The target is a polymer-forming cytoskeletal protein from Moraxella, or possibly one domain of it: MKALFKTLAMGSVVAMALVGTAHAGDVTCSSTLGKQRIDGDVVVRGTCTLNGTTVDGNVKVYQGGKLIIKNATIDGDVQADKASSVSVTGGAVNGNIQVKQSSSVRINGVRVDGDIQLFDNRGSVRAERNTVDGNLQCKGNTKQVTGQANRVNGNKEDQCKAL

The starting design is a 69-residue minibinder: MITMAEIMDLRSRDGRRNPRLNALYNAMWDLVEEGDRAGGREAEELDREIERLLREYRRELEEYRRRRQ

Computed backbone of the complex, before any changes:
Amino acid sequence: MKALFKTLAMGSVVAMALVGTAHAGDVTCSSTLGKQRIDGDVVVRGTCTLNGTTVDGNVKVYQGGKLIIKNATIDGDVQADKASSVSVTGGAVNGNIQVKQSSSVRINGVRVDGDIQLFDNRGSVRAERNTVDGNLQCKGNTKQVTGQANRVNGNKEDQCKAL
Amino acid sequence: MITMAEIMDLRSRDGRRNPRLNALYNAMWDLVEEGDRAGGREAEELDREIERLLREYRRELEEYRRRRQ
Repeated sequence: MKALFKTLAMGSVVAMALVGTAHAGDVTCSSTLGKQRIDGDVVVRGTCTLNGTTVDGNVKVYQGGKLIIKNATIDGDVQADKASSVSVTGGAVNGNIQVKQSSSVRINGVRVDGDIQLFDNRGSVRAERNTVDGNLQCKGNTKQVTGQANRVNGNKEDQCKAL
Repeated sequence: MITMAEIMDLRSRDGRRNPRLNALYNAMWDLVEEGDRAGGREAEELDREIERLLREYRRELEEYRRRRQ
């Protein structure tokens, strides 16, 4: 009669940190995502950095979120409502950049196939050295919108007429 | 009242890739922006139009996804 007891080594429970990986559907980002491809949307409610990241969907910043994009490729829109800050530097956005009722906004050196729309923001708003196939629209922002050297195929409108 | 956050929740890859859904989304975005600057009766009229577009959007999205199964 065999009596063999399976002895299992005591394993530590390894908490896997949520790292933004390829996923069909929304990916919540609260850290730094490097060079990788996200097959879906990126949702931001905390602090998110996209560094060289490719996003096949949209980047959505909800109330209180802080978004930092560096040299990323976004196939969809970059959208923010009531964000604490939005910074996009370099790279490309094939959709629109839409930032509304947020605090600070900085859009620098980005190729945008759609529109840039910066509406009702309360902090500093800057757009400079961008290439925009659509319109650059800046309305209702509390502070004067700053920046220069934007190349816009459509119109530079309202507060952004001279940028 | 329909909020910008609610409109953003709708945005999906399917919604971006389907031309009709994309057009409906952009229209709703613009109307919410206009409604936030408007007051009184005008804001209420814009909100009713947004609700109409939202119903059309949801119907079209369900049909689009069904066709892709």

The site is a stretch of the target's strands and adjoining loops, rich in aspartate, glutamine and lysine. The binder's first helix lies against target Lys60, Tyr62 and Asp81, while arginines in and just before its second helix reach target Asp39, Asp75 and Asp77. Its third helix runs past target Gln98, Lys100 and Phe119.

All structures and effects on binding here come from computation, and none has been tested by experiment. Each design is compared with the parent, meaning the best design so far.

Design 1: E33M

Binder Glu33, in the third helix, packs against target Phe119 and sits near the like charge of target Asp120. With E33M, the interface is predicted to bind about as well as before, so the parent stays.

Methionine touches target Lys100 and Phe119, and the binder's Arg11, Arg16 and Arg17 pick up polar contacts elsewhere. Removing a repulsive charge is apparently not enough to help here.

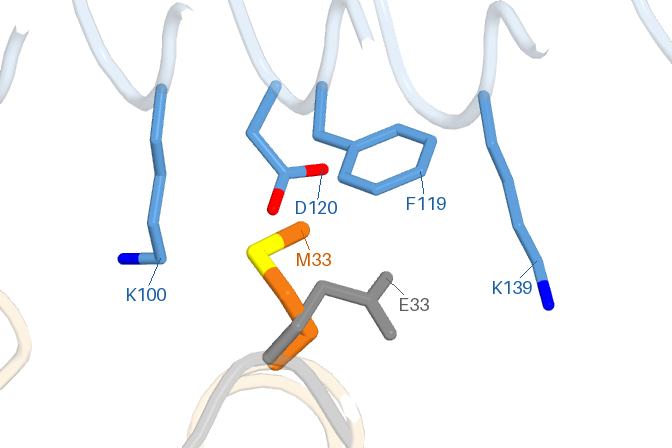
E33M beside target Lys100, Phe119 and Asp120, with the old side chain gray, the new one orange and target residues blue. Each close-up shows one of several predicted models, with close polar atoms joined by dashes; a bond that most other predictions lack is treated as absent in the text.

Design 2: M8P

Binder Met8, in the first helix, nestles among target Lys60, Tyr62, Gln79, Ala80 and Asp81, and its backbone hydrogen-bonds to that lysine. Of the parent and the M8P variant, the parent is by far the better predicted binder.

The variant cannot be placed reliably on the target. Proline lacks methionine's reach and tends to disrupt helices, so it may cost both the packing and the local fold.

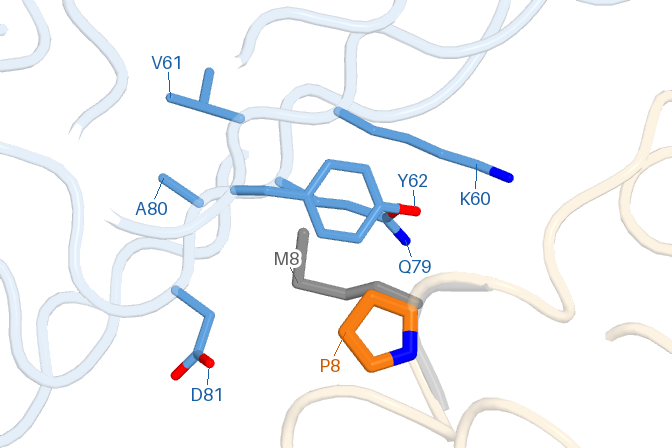
M8P laid onto the parent's pose, with target Lys60, Tyr62, Gln79 and Asp81.

Design 3: E33D

This mutation shortens binder Glu33, next to target Phe119 and Asp120, while keeping its charge. With E33D adopted, the target is expected to be held more tightly, and this design becomes the parent.

Aspartate remains close to both residues and adds a salt bridge to target Lys100. The shorter side chain probably places its carboxylate better for the lysine, outweighing the remaining repulsion.

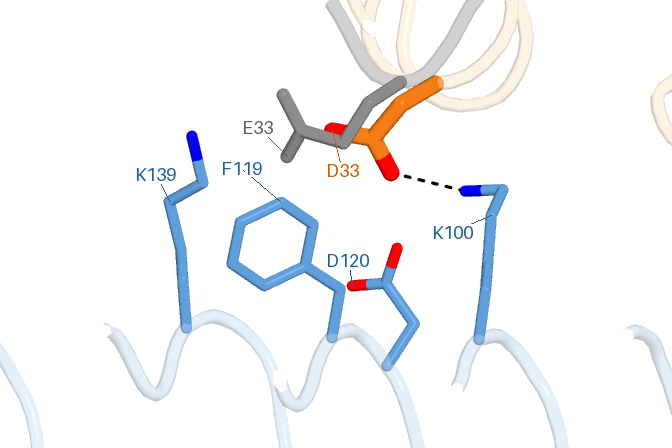
E33D among target Lys100, Phe119, Asp120 and Lys139.

Design 4: Y25L+R37Y

In the binder's third helix, Tyr25 hydrogen-bonds to target Gln79. Binder Arg37 forms a salt bridge with target Asp120, although target Lys100 and Lys139 are also near. The Y25L+R37Y variant is predicted to lose affinity and is set aside.

No dependable pose emerges. Leucine cannot supply the hydrogen bond and tyrosine cannot supply the charge, so either loss could be responsible.

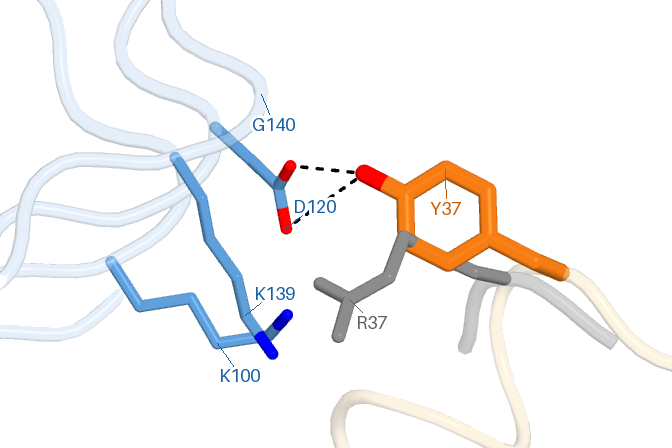
R37Y near target Lys100, Asp120 and Lys139.

Design 5: D33Q

Binder Asp33 pairs with target Lys100, rests on target Phe119 and lies close to target Asp120. After D33Q, computed affinity is reduced, and aspartate stays.

Glutamine keeps the packing and hydrogen-bonds to target Asp120, but gives up the salt bridge. Together with the glutamate and methionine results, this suggests that pairing with the lysine matters more than relieving repulsion.

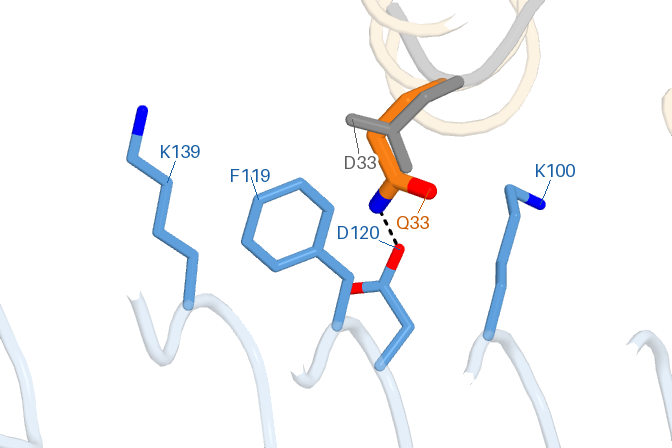
D33Q with target Lys100, Phe119 and Asp120.

Design 6: D33Q+R55E

Replacement of binder Asp33, the partner of target Lys100, is now combined with a charge reversal at binder Arg55, a fourth-helix residue with no lasting target contact. The D33Q+R55E interface is modelled as binding worse, so neither mutation is kept.

Binder Gln33 again hydrogen-bonds to target Asp120, Glu55 finds no partner, and Arg37 gains a hydrogen bond to the backbone of target Lys139. Since D33Q is unfavorable alone, the missing salt bridge is a sufficient likely cause.

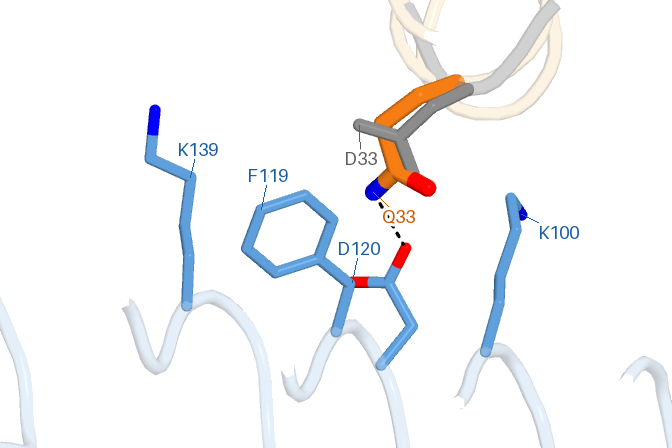
D33Q in the double mutant, near target Lys100, Phe119 and Asp120.

Design 7: R13P

Binder Arg13, in the second helix, forms a salt bridge with target Asp39. Between the parent and the R13P variant, the prediction favors the parent.

Proline makes no sustained contact, and the binder adopts a different pose. The arginine may help fix the binder's orientation, although proline's constraint on the backbone could also explain the move.

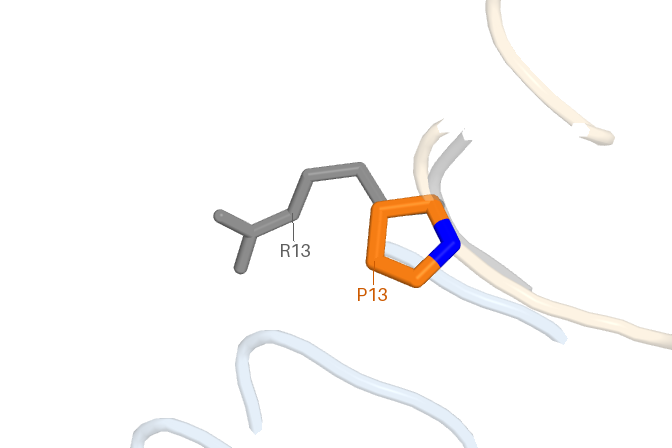
R13P, with the parent laid onto the new pose and no target residue close enough to draw.

Design 8: D36Y

Binder Asp36, a helical turn beyond Asp33, also packs against target Lys100 and pairs with its charge. Were D36Y adopted, the target would be held more weakly according to the prediction, so the parent stands.

Tyrosine instead lies against target Gln101 and Asp120, hydrogen-bonding to the glutamine. Farther off, binder Arg16 loses its bonds to target Asp75 and the backbone of target Asp56. The ring's new contacts seem a poor exchange for these charge pairs.

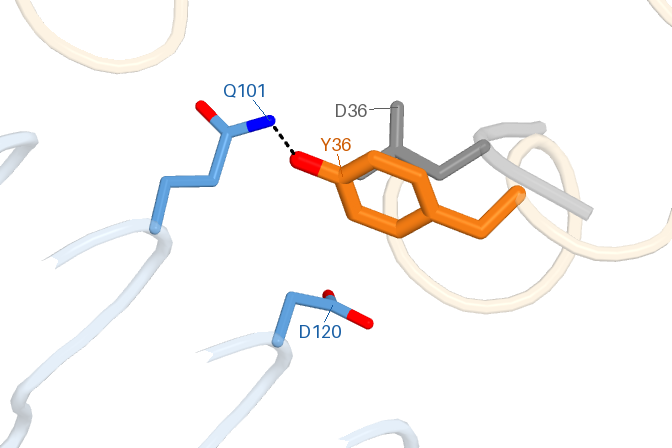
D36Y near target Gln101 and Asp120, with the parent laid onto the new pose.

Design 9: R17N

Binder Arg17, in the second helix, only grazes target Asp75. The R17N variant is expected to keep roughly the parent's affinity and is not carried forward.

Asparagine has no persistent contact with the target. A marginal contact probably contributes little, even between opposite charges.

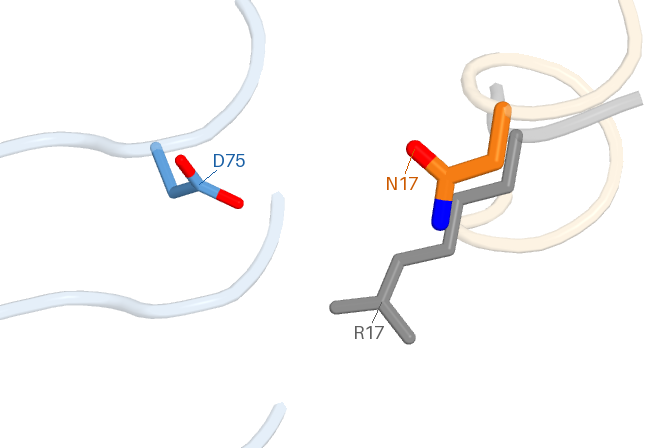
R17N near target Asp75.

Design 10: Y25S

Here binder Tyr25, which hydrogen-bonds to target Gln79, is changed alone. Predicted affinity falls after Y25S, and tyrosine is retained.

Serine loses touch with the target and the pose shifts. It also has a hydroxyl, but presumably cannot span the gap that the aromatic ring bridges.

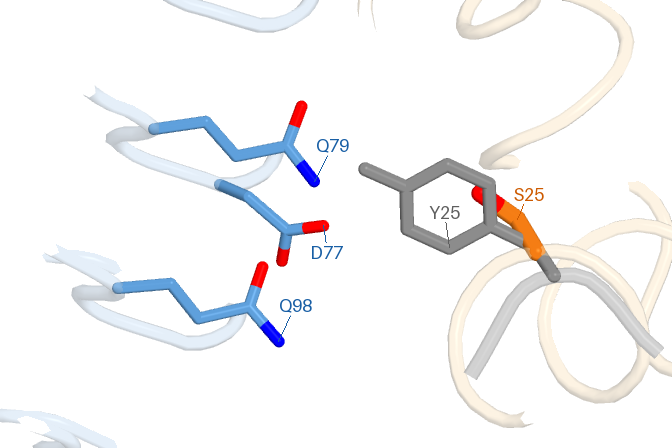
Y25S with target Asp77, Gln79 and Gln98.

Design 11: G15S+L54I

Neither binder Gly15, in the second helix, nor Leu54, in the fourth, has a regular contact with the target. For G15S+L54I, the interface is predicted to bind better, and both mutations enter the parent.

The new side chains also stay off the target, but binder Arg13 now packs on target Gly57. Binder Arg16 trades its bonds to target Asp56, Asn58 and Asp75 for a salt bridge with target Asp77 and a hydrogen bond to the backbone of target Asn94. Serine, being less flexible than glycine, might reposition this arginine, but the effects of the two mutations cannot be separated.

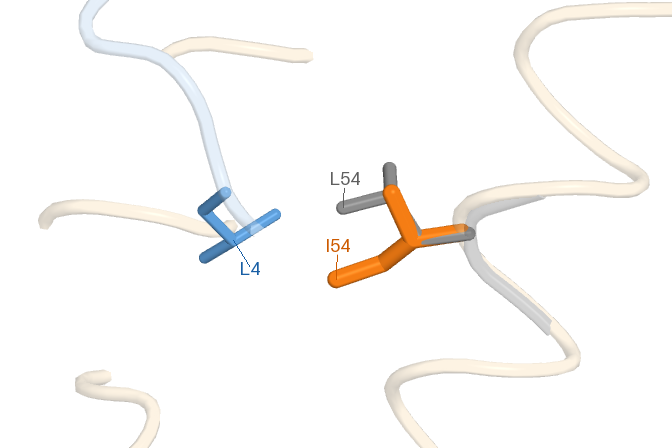
L54I with target Leu4.

Design 12: R11N+R13P

Binder Arg11, in the loop after the first helix, pairs with target Asp77 and hydrogen-bonds through the backbone to target Lys60. Binder Arg13 now lies over target Gly40 and Gly57 and pairs with target Asp39 and Asp56. Of the parent and R11N+R13P, the parent is the much stronger predicted binder.

The variant's position on the target is uncertain. R13P is unfavorable by itself in an earlier parent, which makes it a suspect, but the role of R11N remains open.

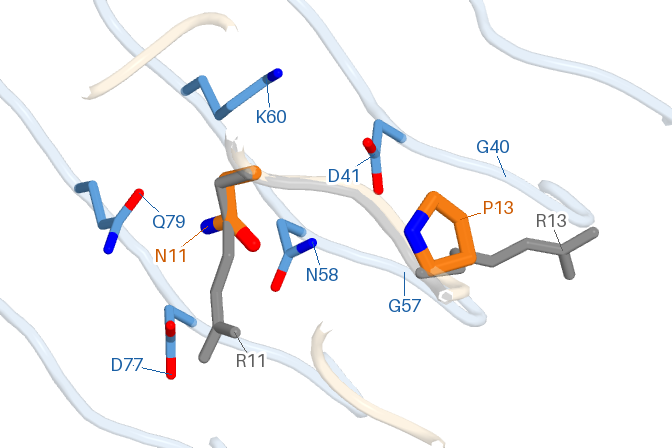
R11N+R13P laid onto the parent's pose, with target Gly40, Gly57, Lys60 and Asp77.

Design 13: R11N+I50L

Binder Arg11, the partner of target Asp77, is now changed along with Ile50, a fourth-helix residue outside the interface. With R11N+I50L, the target is expected to be held more tightly, and both mutations are kept.

Asparagine preserves the backbone bond to target Lys60 and hydrogen-bonds to target Asp77 and Gln79, while binder Tyr25 stops packing on that glutamine. Binder Leu50 makes no lasting contact. A compact amide may suit this polar spot, though I50L could contribute indirectly. Asn11 is evidently tolerated, which points further to proline as the trouble in the previous design.

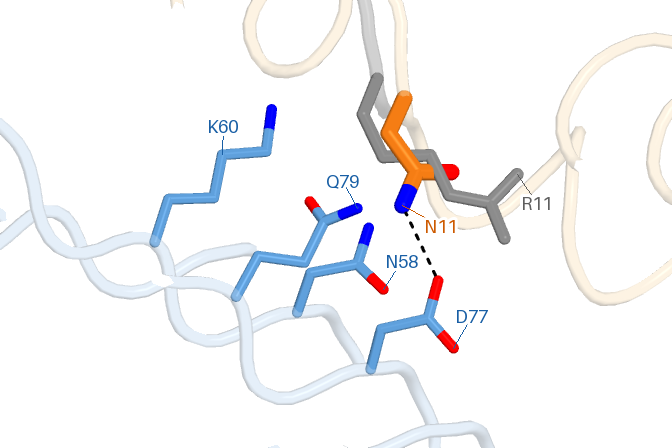
R11N among target Asn58, Lys60, Asp77 and Gln79.

Design 14: M1K

Binder Met1, at the start of the chain, has no stable contact with the target. The M1K variant is predicted to gain affinity and becomes the parent.

Lysine does not engage the target either, and binder Trp29 loses a hydrogen bond to target Gln117. The contacts do not explain this gain.

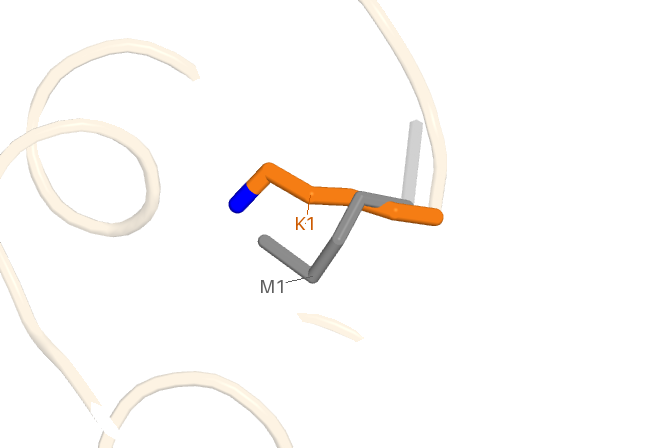
M1K, with no target residue close enough to draw.

Design 15: D36E+R37W

Binder Asp36 pairs with target Lys100, while binder Arg37 pairs with target Asp120 and packs on target Lys139. After D36E+R37W, computed affinity is sharply reduced, and both mutations are dropped.

Glutamate loses the lysine and sits near the like charge of target Asp120, while tryptophan finds no steady partner. Binder Trp29 gains packing on target Lys100, but binder Arg16 lets go of target Asn94. The broken salt bridges are the likely cost, though neither mutation is tested alone.

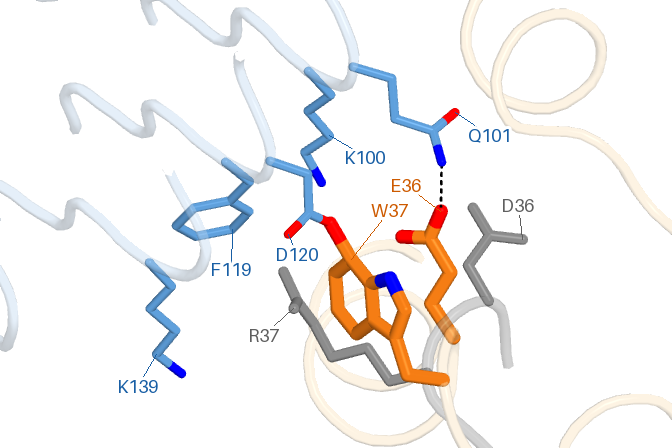
D36E+R37W near target Lys100, Asp120 and Lys139.

Design 16: E34R

Binder Glu34 lies in the third helix, with no enduring target contact. For E34R, the interface is predicted to bind better, and the mutation is kept.

Arginine also stays clear of the target. A longer-range attraction to the aspartate-rich surface is conceivable, but no direct contact accounts for the result.

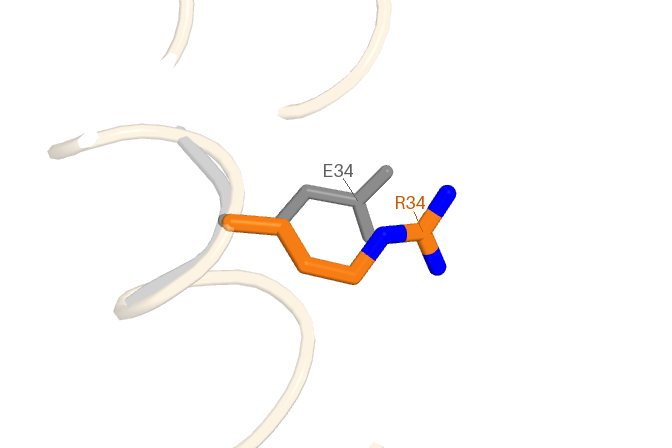
E34R, with no target residue near enough to be shown.

The best design and what the target favors

The best design overall carries M1K+R11N+G15S+E33D+E34R+I50L+L54I: KITMAEIMDLNSRDSRRNPRLNALYNAMWDLVDRGDRAGGREAEELDRELERLIREYRRELEEYRRRRQ

It is predicted to bind far better than the starting design, with a confidently modelled interface.

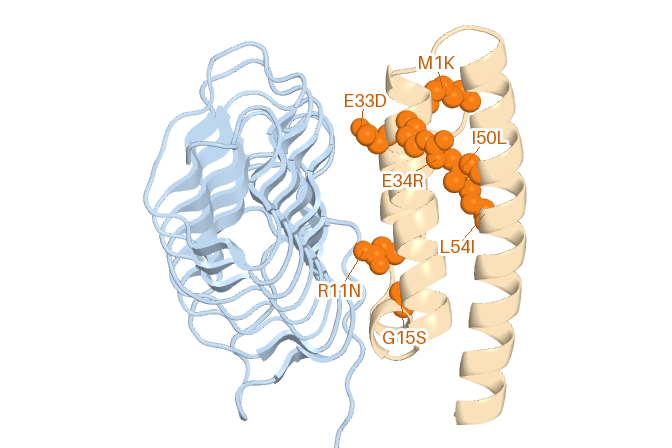
The final complex, with the target pale blue, the binder pale orange and side chains that differ from the start as orange spheres.

The predictions favor a largely polar interface with a packed anchor at binder Met8, against target Lys60, Tyr62 and Gln79. Around it, binder Asn11 bonds to target Asp77 and Gln79, and Tyr25 has the reach to bond to the same glutamine. Binder Arg13 supplies a positive charge for target Asp39, while Arg16 bonds to the target backbone at Asp75 and Asn94. Binder Met4, Asp9 and Trp29 also keep their places in the interface, but no alternatives are tested.

Along the third helix, the predictions favor short acidic side chains at binder positions 33 and 36, facing target Lys100, and arginine at 37, facing target Asp120. In the final model, binder Asp33 pairs with target Lys139 as well. The retained mutations at binder positions 1, 15, 34, 50 and 54 make no steady target contact and offer no clear rule.

The predictions argue against proline at binder positions 8 and 13, a small side chain at 25, glutamine at 33 and tyrosine at 36. Aromatic residues at 37 also fare poorly, though only in combination with other mutations. On this surface, a charge or hydrogen-bonding group held at the proper distance appears to be worth more than added bulk.